# Fitting a minibinder around Trp110 of dehydroascorbate reductase

Trp110 is the landmark of this site on glutathione-dependent dehydroascorbate reductase from flowering plants. Its indole offers a binder both a broad nonpolar face and a hydrogen bond donor. The target surrounds it with hydrophobic surface from Pro107, Met111, Phe123 and Phe209, while charged residues such as Arg213 and Arg216 lie farther out.

Target sequence: MGETLKLFGWKVSPYSHRAEVALRLKGVKYEFIHEDLANKSDMLIRYNPILKKIPVLLQGDTPIVESQVIVEYIDEVFDGHPILPKDPYERAEARFWARFIDEKVRPQAWMSCWTDGETQKSFIAQAKESLATLQGRLEGKKFFGGDSIGLIDIMACSLALWYGVMQEVVGLNLLNEDDYPELCRWGEEYRNAEAVKECLPERELIVGFFAPRKDRIFATKAPVYD

Starting minibinder, 94 residues: MRRRKKSRAELEAQVARLRRLAKSQLAFFVEFGAIEPAEAEAEVERIHRLVEHAARTGKRDPQERFLRLYQRLQYPLLDGSPKSELAADDAEDR

A model of the two together, with the target as the first chain:
């Protein structure tokens, strides 16, 4: 109840954002500890020694790692805005869609931005299909969670800001109002939600990270060594 | 619409492109601090071996194989993953 909470994270990371939103939905105070992943702090190494990755939620001296695990832990430990529904079937469905986002939507969307040629066309086609499938789950609701943010919304957060910025950086317009009107409306609702708007990174921070690095991501410009 | 089967030359070119993609993605992970350089090199070689095997045997589409292997490597801005999931992919290729 009164324990100090620390969140080791990075504002460019949508996964750190997942944890921040969960804490804010519960009205829980926390200290955000910025990590430079290229020069990780001794505390990050101490509390996540196996993976050395963010986010890490530190409750007293107890670390919780992996963003969805953190979100669900916060939902179970703290009172307030529920993140997962109470009904077991609805909980299973929410977790199915969370997995669909992480295993289909996210990697396909990422690869659509960071490949070229025939490989890119293939990833774009896959991303179009999975985005349409995810949009269909919205079913006209304000959020995937209905009238309020739930687990699926938190897991999909990269589509509300990060993907839009990344596709613009690389000159794509895959996620747009003409093709995905409900996802775009959802993204605006998510960005304007009280728990979300104050922990979103500025667009320029995301651009500043990805724009200088895009040439190193595209494999077709680098020689292949045996 | 049915996909035309790729020639041997087309498959070899696809495998080469996917190896370059693996190298660039793992280099990004290294620069970002998400993986150590030696570990990244090992992972690129593992991905290449498994993708090349898919192309040689015709058991799986090389790009689909690549994407599944990549999904298990968590994107560099992301969460950690259990090491046991990477070992399970090796066991699938007999």
């Amino acid at each position: 109840m009164g324990e100090t909470l620390k969140l080791f994270g990075w504002k460019v990371s949508p996964y750190s954002h997942r944890a921040e939103v969960a804490l804010r939905l519960k009205g829980v105070k926390y200290e955000f500890i910025h990590e430079d992943l290229a020069n990780k702090s001794d505390m990050l190494i101490r509390y996540n020694p196996i993976l050395k990755k963010i986010p890490v939620l530190l409750q007293g001296d107890t670390p919780i790692v992996e963003s969805q695990v953190i979100v669900e832990y916060i939902d179970e430990v703290f009172d307030g805005h529920p993140i997962l529904p109470k009904d077991p079937y609805e909980r299973a469905e929410a977790r199915f869609w969370a997995r669909f986002i992480d295993e289909k939507v996210r990697p396909q969307a990422w690869m659509s931005c960071w490949t070229d040629g025939e490989t890119q066309k293939s990833f774009i086609a896959q991303a179009k299909e999975s985005l349409a499938t995810l949009q269909g789950r919205l079913e006209g609701k304000k959020f995937f969670g209905g009238d309020s943010i739930g687990l699926i919304d938190i897991m999909a957060c990269s589509l509300a800001l990060w993907y839009g910025v990344m596709q613009e950086v690389v000159g794509l317009n895959l996620l747009n109002e003409d093709d995905y009107p409900e996802l775009c409306r959802w993204g605006e609702e998510y960005r304007n939600a009280e728990a979300v708007k104050e922990c979103l990174p500025e667009r320029e921070l995301i651009v500043g990270f990805f724009a200088p690095r895009k040439d190193r991501i595209f494999a077709t410009k680098a020689p292949v060594y045996d | 619409m049915r996909r035309r089967k790729k020639s041997r030359a087309e498959l070899e070119a696809q495998v080469a492109r996917l190896r370059r993609l693996a190298k660039s993605q793992l280099a990004f992970f290294v620069e970002f601090g998400a993986i150590e350089p030696a570990e990244a090199e090992a992972e690129v070689e593992r991905i290449h071996r498994l993708v090349e095997h898919a192309a040689r045997t015709g058991k799986r589409d090389p790009q689909e194989r690549f994407l599944r292997l990549y999904q298990r490597l968590q994107y560099p801005l992301l969460d950690g993953s259990p090491k046991s999931e990477l070992a399970a992919d090796d066991a699938e290729d007999r």

The binder engages mainly through helices 1 and 3. Its Gln25 and Tyr70 hydrogen bond to the target's Trp110, and its Phe28 rests against the same ring. Each mutant below is built on, and compared with, the best design so far, called the parent. All structures and effects on binding are a prediction model's presumably reasonable guesses, and none has been measured.

## The middle of helix 1 and the end of helix 3

The first substitution is Ser24 to Arg, in helix 1. The serine hydrogen bonds to the backbone of the target's Ile217 and sits against Ala219. This mutant is predicted to bind worse, so the parent stays. No reliable bound arrangement emerges, though a long arginine plausibly lacks room where a serine lies so near the target's main chain.

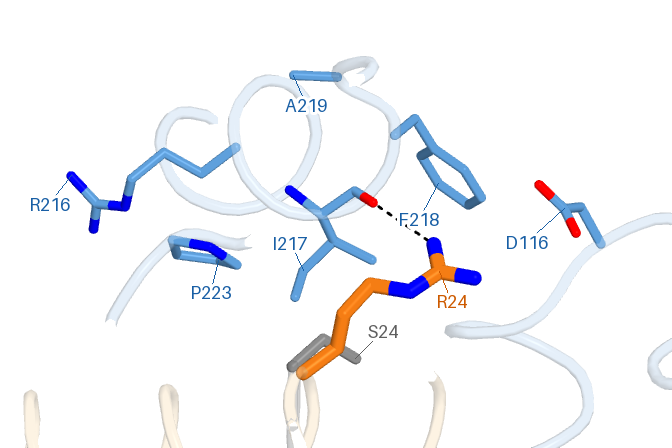
Ser24 to Arg near the target's Ile217 and Ala219, with the old side chain gray, the new one orange and target residues blue. The close-ups each come from a single predicted structure, whose polar contacts are dashed; the discussion ignores those that don't recur across predictions.

In helix 3, Leu77 to Trp comes together with Leu78 to Phe. Leu77 has no consistent partner, while Leu78 touches the target's Tyr15. Predicted affinity is about the same, and neither substitution is kept. Trp77 reaches the target's Trp10, Leu37 and Phe209, and Phe78 meets Pro14 and Tyr15. The binder's Phe32 loses Trp10, however, so the tryptophan may just compete for surface that is already covered.

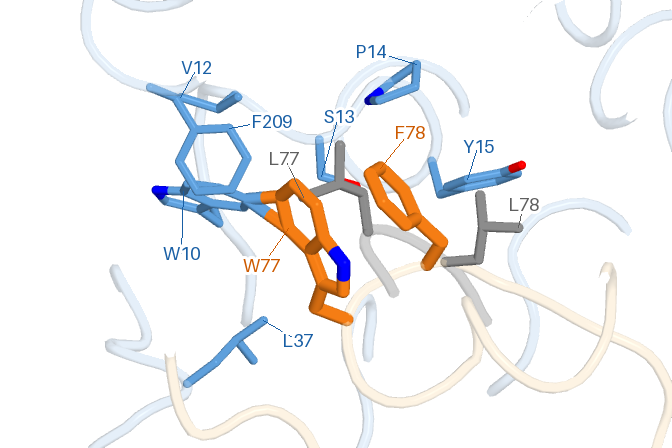
Leu77 to Trp and Leu78 to Phe, with the target's Trp10, Pro14, Tyr15, Leu37 and Phe209.

Leu77 to Tyr changes the same unengaged leucine on its own. The predicted effect is neutral, leaving the parent in place. Tyr77 makes a backbone hydrogen bond with the target's Ser13 and lies against Ser13, Pro14, Tyr15 and Phe210. Meanwhile the binder's Phe28 comes off Trp110, which may cancel any benefit.

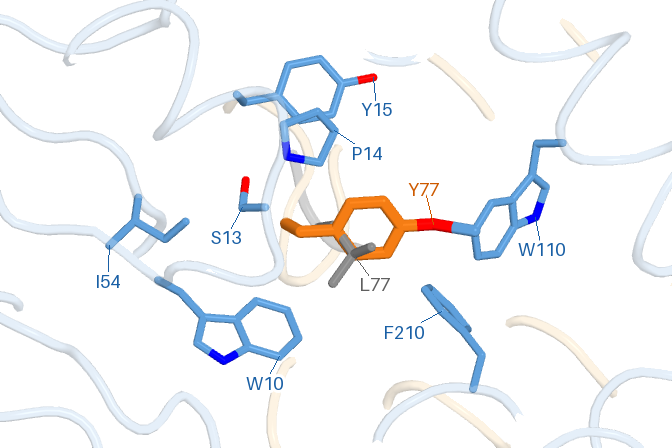
Leu77 to Tyr beside the target's Ser13, Pro14, Tyr15 and Phe210.

## Facing the Asp116 loop

Arg17 to Tyr replaces a helix 1 residue that only grazes the target's Thr119. Predicted affinity rises sharply, and this mutant becomes the parent. Tyr17 hydrogen bonds to both the backbone and the side chain of the target's Asp116 while resting on Thr119. The rigid ring probably holds its hydroxyl at the loop in a way that the flexible arginine cannot match, despite arginine's complementary charge.

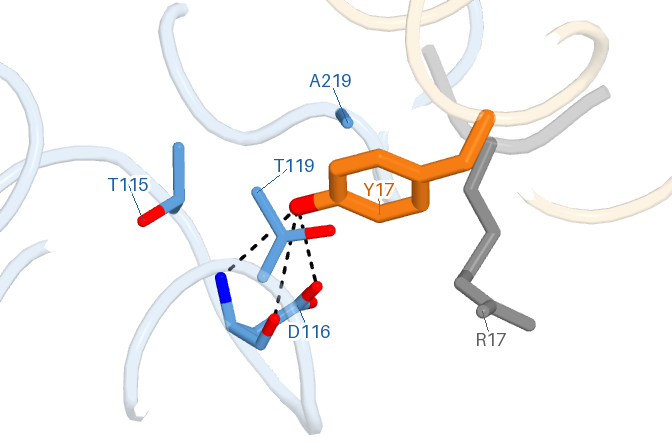
Arg17 to Tyr next to the target's Thr115, Asp116 and Thr119.

Tyr17 to Gln puts another polar side chain in place of the one contacting Asp116 and Thr119. The modelled interaction gets much weaker, and tyrosine is retained. Gln17 hydrogen bonds to the target's Thr119 but not to Asp116, and the packing of the binder's Phe28 also changes. Being able to hydrogen bond is apparently not enough without tyrosine's reach and shape.

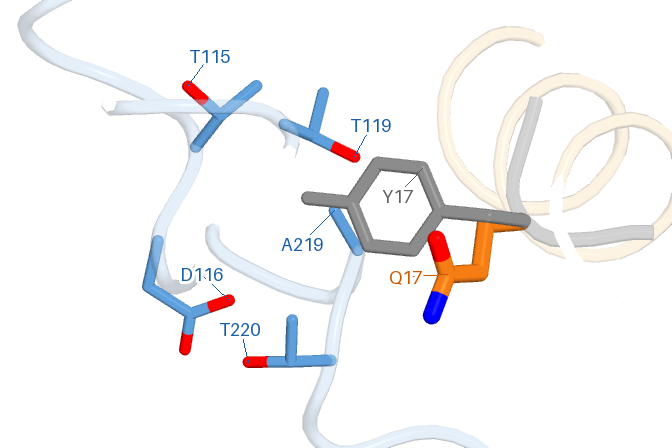
Tyr17 to Gln, shown with the target's Asp116, Thr119 and Thr220.

## The surface around Met111 and Phe123

The next mutant combines Lys23 to Leu in helix 1 with Leu67 to Ser in helix 3. Lys23 makes no lasting target contact, whereas Leu67 lies on the target's Pro107 and Phe123. The pair is expected to reduce affinity greatly and is dropped. The binder cannot be placed with confidence. Losing leucine's nonpolar bulk is the likelier cause, but the two effects cannot be separated.

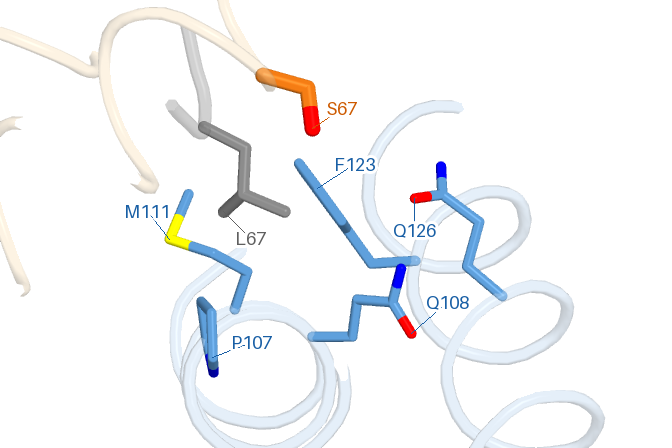
Leu67 to Ser near the target's Pro107, Gln108 and Phe123.

Leu21 to Gly removes a helix 1 side chain that touches the target's Met111 and Thr115. Predicted affinity falls steeply, so Leu21 stays. Glycine merely brushes the target's Ile217, Phe218 and Ala219, although the binder's Gln25 and Phe66 pick up Phe218. The substitution probably costs both hydrophobic packing and helix stability.

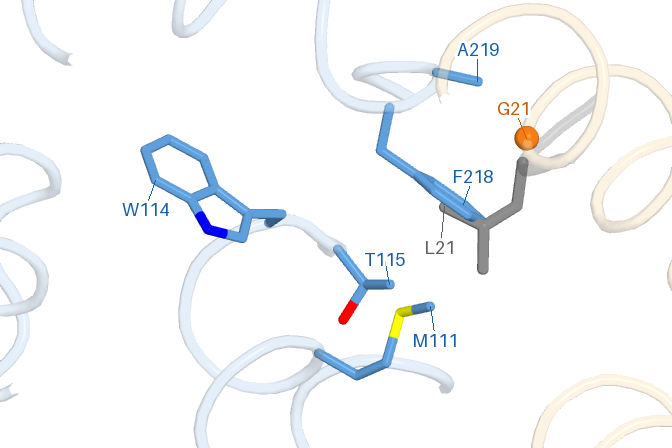
Leu21 to Gly among the target's Met111, Thr115, Phe218 and Ala219.

## Phe209 and its arginine neighbours

Farther along helix 1, Phe28 to Arg alters a residue nestled against the target's Phe209, Arg213 and Ile217. The predicted effect is strongly negative, and the parent is unchanged. There is no trustworthy pose to inspect, but a positive charge would presumably suit neither the nonpolar surface nor the adjacent Arg213.

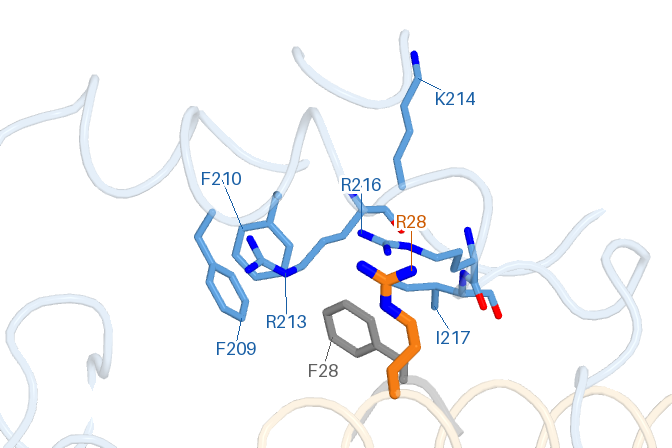
Phe28 to Arg laid onto the parent's pose, with the target's Phe209, Arg213 and Ile217.

Phe32 to Arg is paired with Leu73 to Val. Phe32, at the end of helix 1, covers the target's Trp10, Leu37 and Phe209, and Leu73 in helix 3 makes a backbone hydrogen bond to the target's Lys53. This mutant is predicted to bind far worse and is set aside. Its placement is uncertain. Charge on a hydrophobic patch could be responsible, as could valine's poorer fit in a helix.

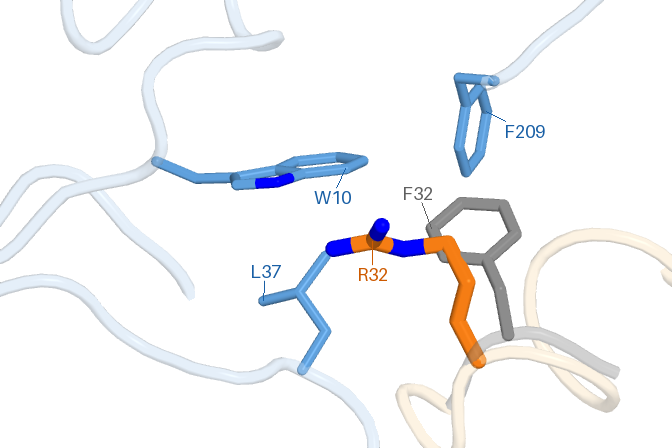
Phe32 to Arg overlaid on the parent's pose, beside the target's Trp10, Leu37 and Phe209.

Another mutant carries Glu31 to Tyr and Val44 to Met. Glu31 in helix 1 leans on the target's Arg216 and forms a salt bridge with it, while Val44 in helix 2 has no regular target partner. The modelled interaction weakens greatly, and neither substitution is carried forward. Without a dependable complex, the lost charge pair is only a suspect, since methionine might also disturb the binder's own fold.

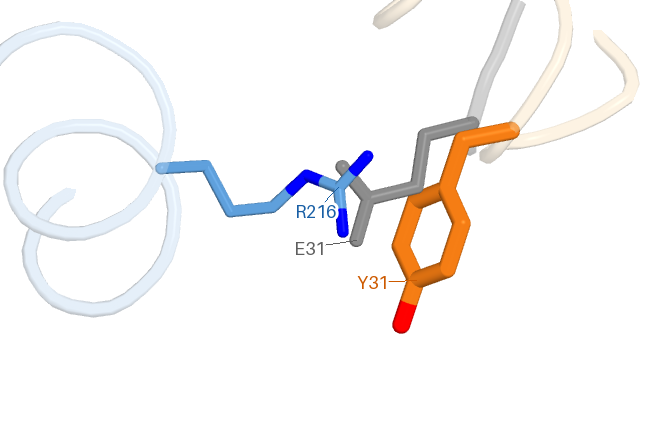
Glu31 to Tyr opposite the target's Arg216.

## Helix 3 across Pro107 and Trp110

Tyr70 to Met replaces a side chain that hydrogen bonds to the target's Trp110 and touches Met111. Predicted affinity falls, and the parent keeps its tyrosine. Met70 finds no stable contact, the binder shifts, and its Leu67 leaves the target's Pro107. Tyrosine's ring and hydroxyl seem to help hold helix 3 in register.

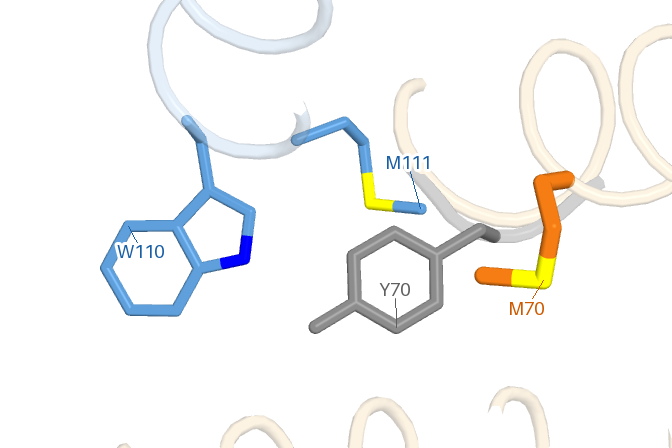
Tyr70 to Met with the target's Trp110 and Met111.

One position along, Gln71 to Thr shortens a residue that rests against the target's Glu103. The substitution is expected to enhance affinity, and it joins Tyr17 in the new parent. Thr71 sits on the target's Pro107. The binder's Tyr75, Pro76 and Leu77 gain contacts with Lys53, Trp110 and Pro14 respectively, while its Leu78 loses Tyr15. A compact side chain with a methyl group may fit the proline ring better and let the following residues settle.

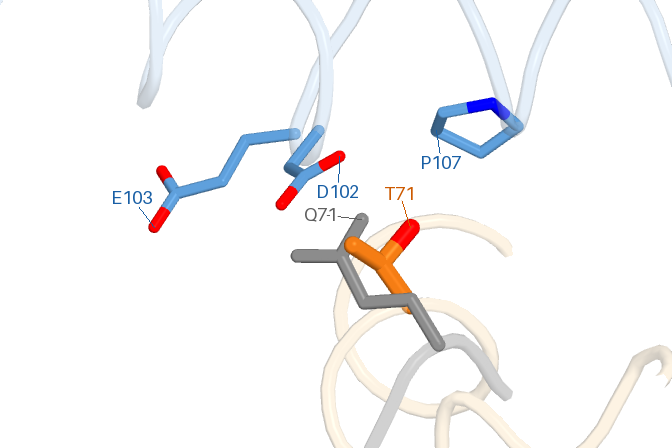
Gln71 to Thr near the target's Asp102, Glu103 and Pro107.

Tyr70 to Ala comes with Arg72 to Tyr. In this parent Tyr70 hydrogen bonds to the target's Trp110 and presses against both it and Met111, while Arg72 has no persistent contact. A large drop in affinity is predicted, so the pair is discarded. Ala70 scarcely reaches Met111, and Tyr72 stays unengaged. The binder's Gln74 gains Pro107 and Trp110, but its Leu21 loses Met111 and its Pro76 loses Trp110. The methionine mutant points to the loss of Tyr70 as a cause, though position 72 may contribute.

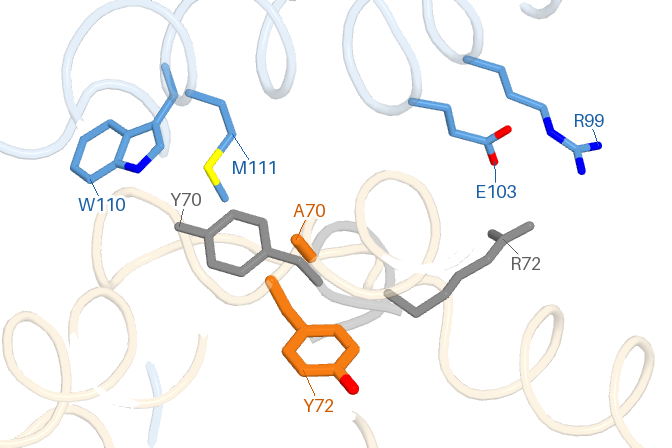
Tyr70 to Ala and Arg72 to Tyr, with the target's Glu103, Trp110 and Met111.

## Helix 1 beside Thr115 and Asp116

Tyr17 to Glu exchanges the residue that bonds to the target's Asp116 and lies on Thr119. The mutant is predicted to bind much worse, and Tyr17 remains. Like glutamine, glutamate hydrogen bonds to Thr119 instead, and it also brings a negative charge close to Asp116. Repulsion may add to the cost, but neutral glutamine also fares badly, so losing tyrosine's interactions is the likely common cause.

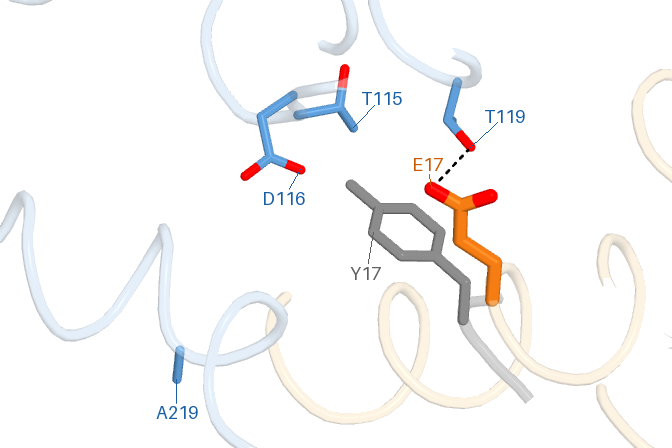
Tyr17 to Glu beside the target's Asp116 and Thr119.

Leu21 to Pro affects a leucine now in contact with the target's Met111, Thr115 and Ala219. The predicted effect is large and negative, and the parent stands. No convincing pose results. Proline lacks the backbone NH that a helix needs, so, as with glycine, both the helix and the packing probably suffer.

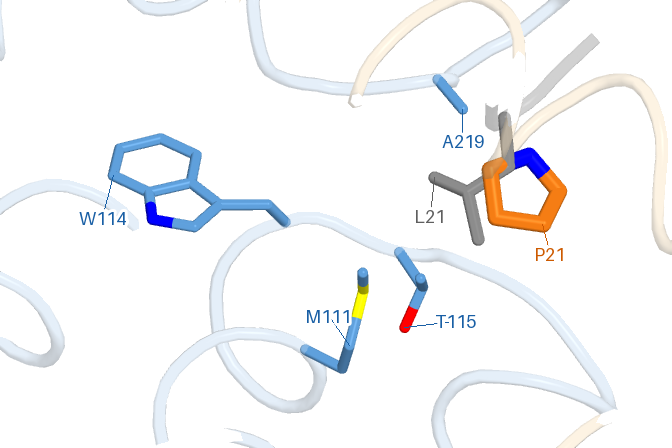
Leu21 to Pro placed on the parent's pose, with the target's Met111, Thr115 and Ala219.

## The Leu37 loop and the Phe123 flank

Phe32 to Ile is made together with Pro76 to His. Phe32 touches the target's Trp10, Leu37 and Phe209, and Pro76 in helix 3 touches Trp110. The modelled interaction gets stronger, and both substitutions enter the parent. Ile32 keeps Phe209 and forms a backbone-to-backbone hydrogen bond with the target's Ala38, while His76 rests on Lys53. The binder's Ala34 gains a backbone bond to Lys53, its Tyr17 reaches Thr220 and its Ser24 meets Ala219, though some packing elsewhere is lost. A smaller hydrophobe may let the backbones approach, or removing proline may relax helix 3. Neither can be credited alone.

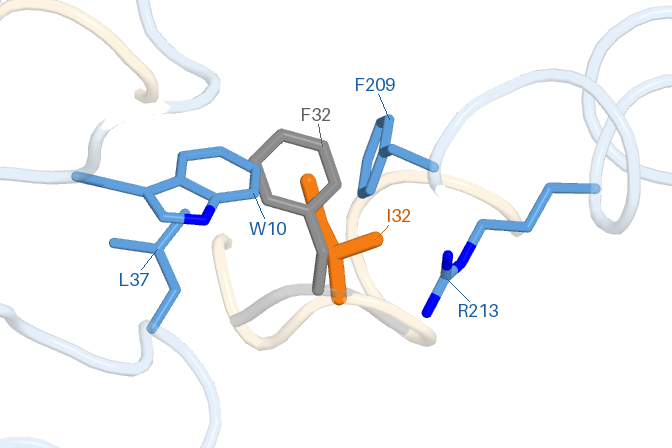
Phe32 to Ile among the target's Trp10, Leu37 and Phe209.

Arg20 to Leu in helix 1 accompanies Leu67 to Gln in helix 3. Arg20 only skims the target's Thr220, whereas Leu67 spans Pro107 and Phe123. Predicted affinity falls a long way, and the pair is not kept. Leu20 remains marginal, Gln67 holds only Phe123, and the binder shifts, losing the contacts just gained by Tyr17, Ser24 and Ala34. As with serine, a polar residue at position 67 is the probable culprit, although neither mutant isolates it.

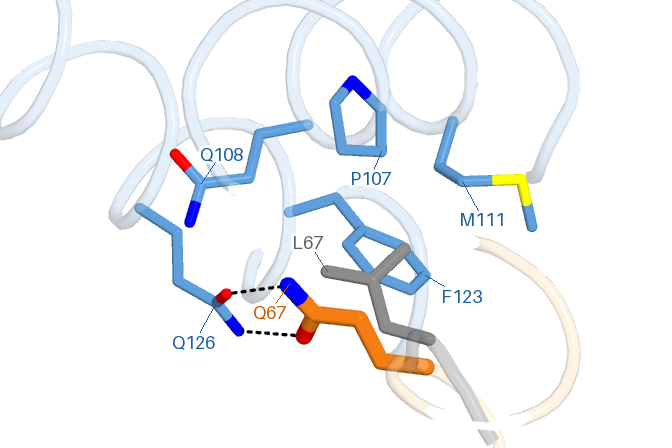
Leu67 to Gln near the target's Pro107, Phe123 and Gln126.

## The whole interface

The best design carries Arg17 to Tyr, Phe32 to Ile, Gln71 to Thr and Pro76 to His. It is predicted to bind far better than the start, with a confidently modelled interface.

Final sequence: MRRRKKSRAELEAQVAYLRRLAKSQLAFFVEIGAIEPAEAEAEVERIHRLVEHAARTGKRDPQERFLRLYTRLQYHLLDGSPKSELAADDAEDR

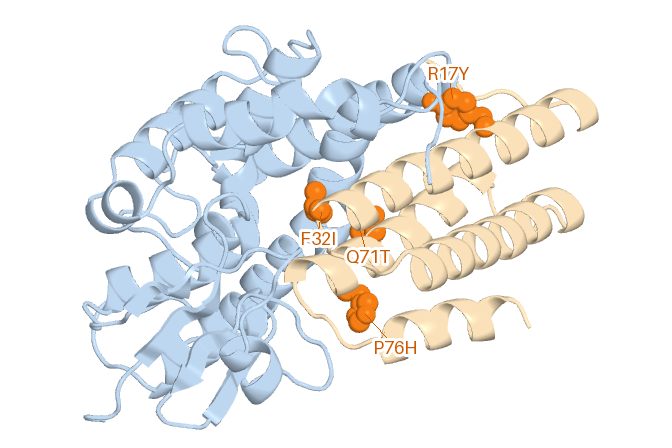
The final complex, with the target pale blue, the binder pale orange and side chains that differ from the start as orange spheres.

The predictions favor a binder with a nonpolar core: Leu21 on the target's Met111, Phe28 on Trp110, Phe209 and Ile217, and probably Leu67 on Pro107 and Phe123. They also favor two tyrosines that combine packing with hydrogen bonding, Tyr17 at the target's Asp116 and Tyr70 at Trp110. Compact side chains suit binder positions 24 and 71, and Ile32 with His76 is favored as a pair. Glu31 appears worth keeping opposite the target's Arg213 and Arg216.

The same predictions argue against glycine or proline at binder position 21, arginine at 24 or 28, and the tested replacements for either tyrosine. Arginine at 32 and polar residues at 67 look unfavorable too, on evidence from double mutants only. Aromatic residues at 77 and 78 make new contacts but bring no predicted gain in affinity.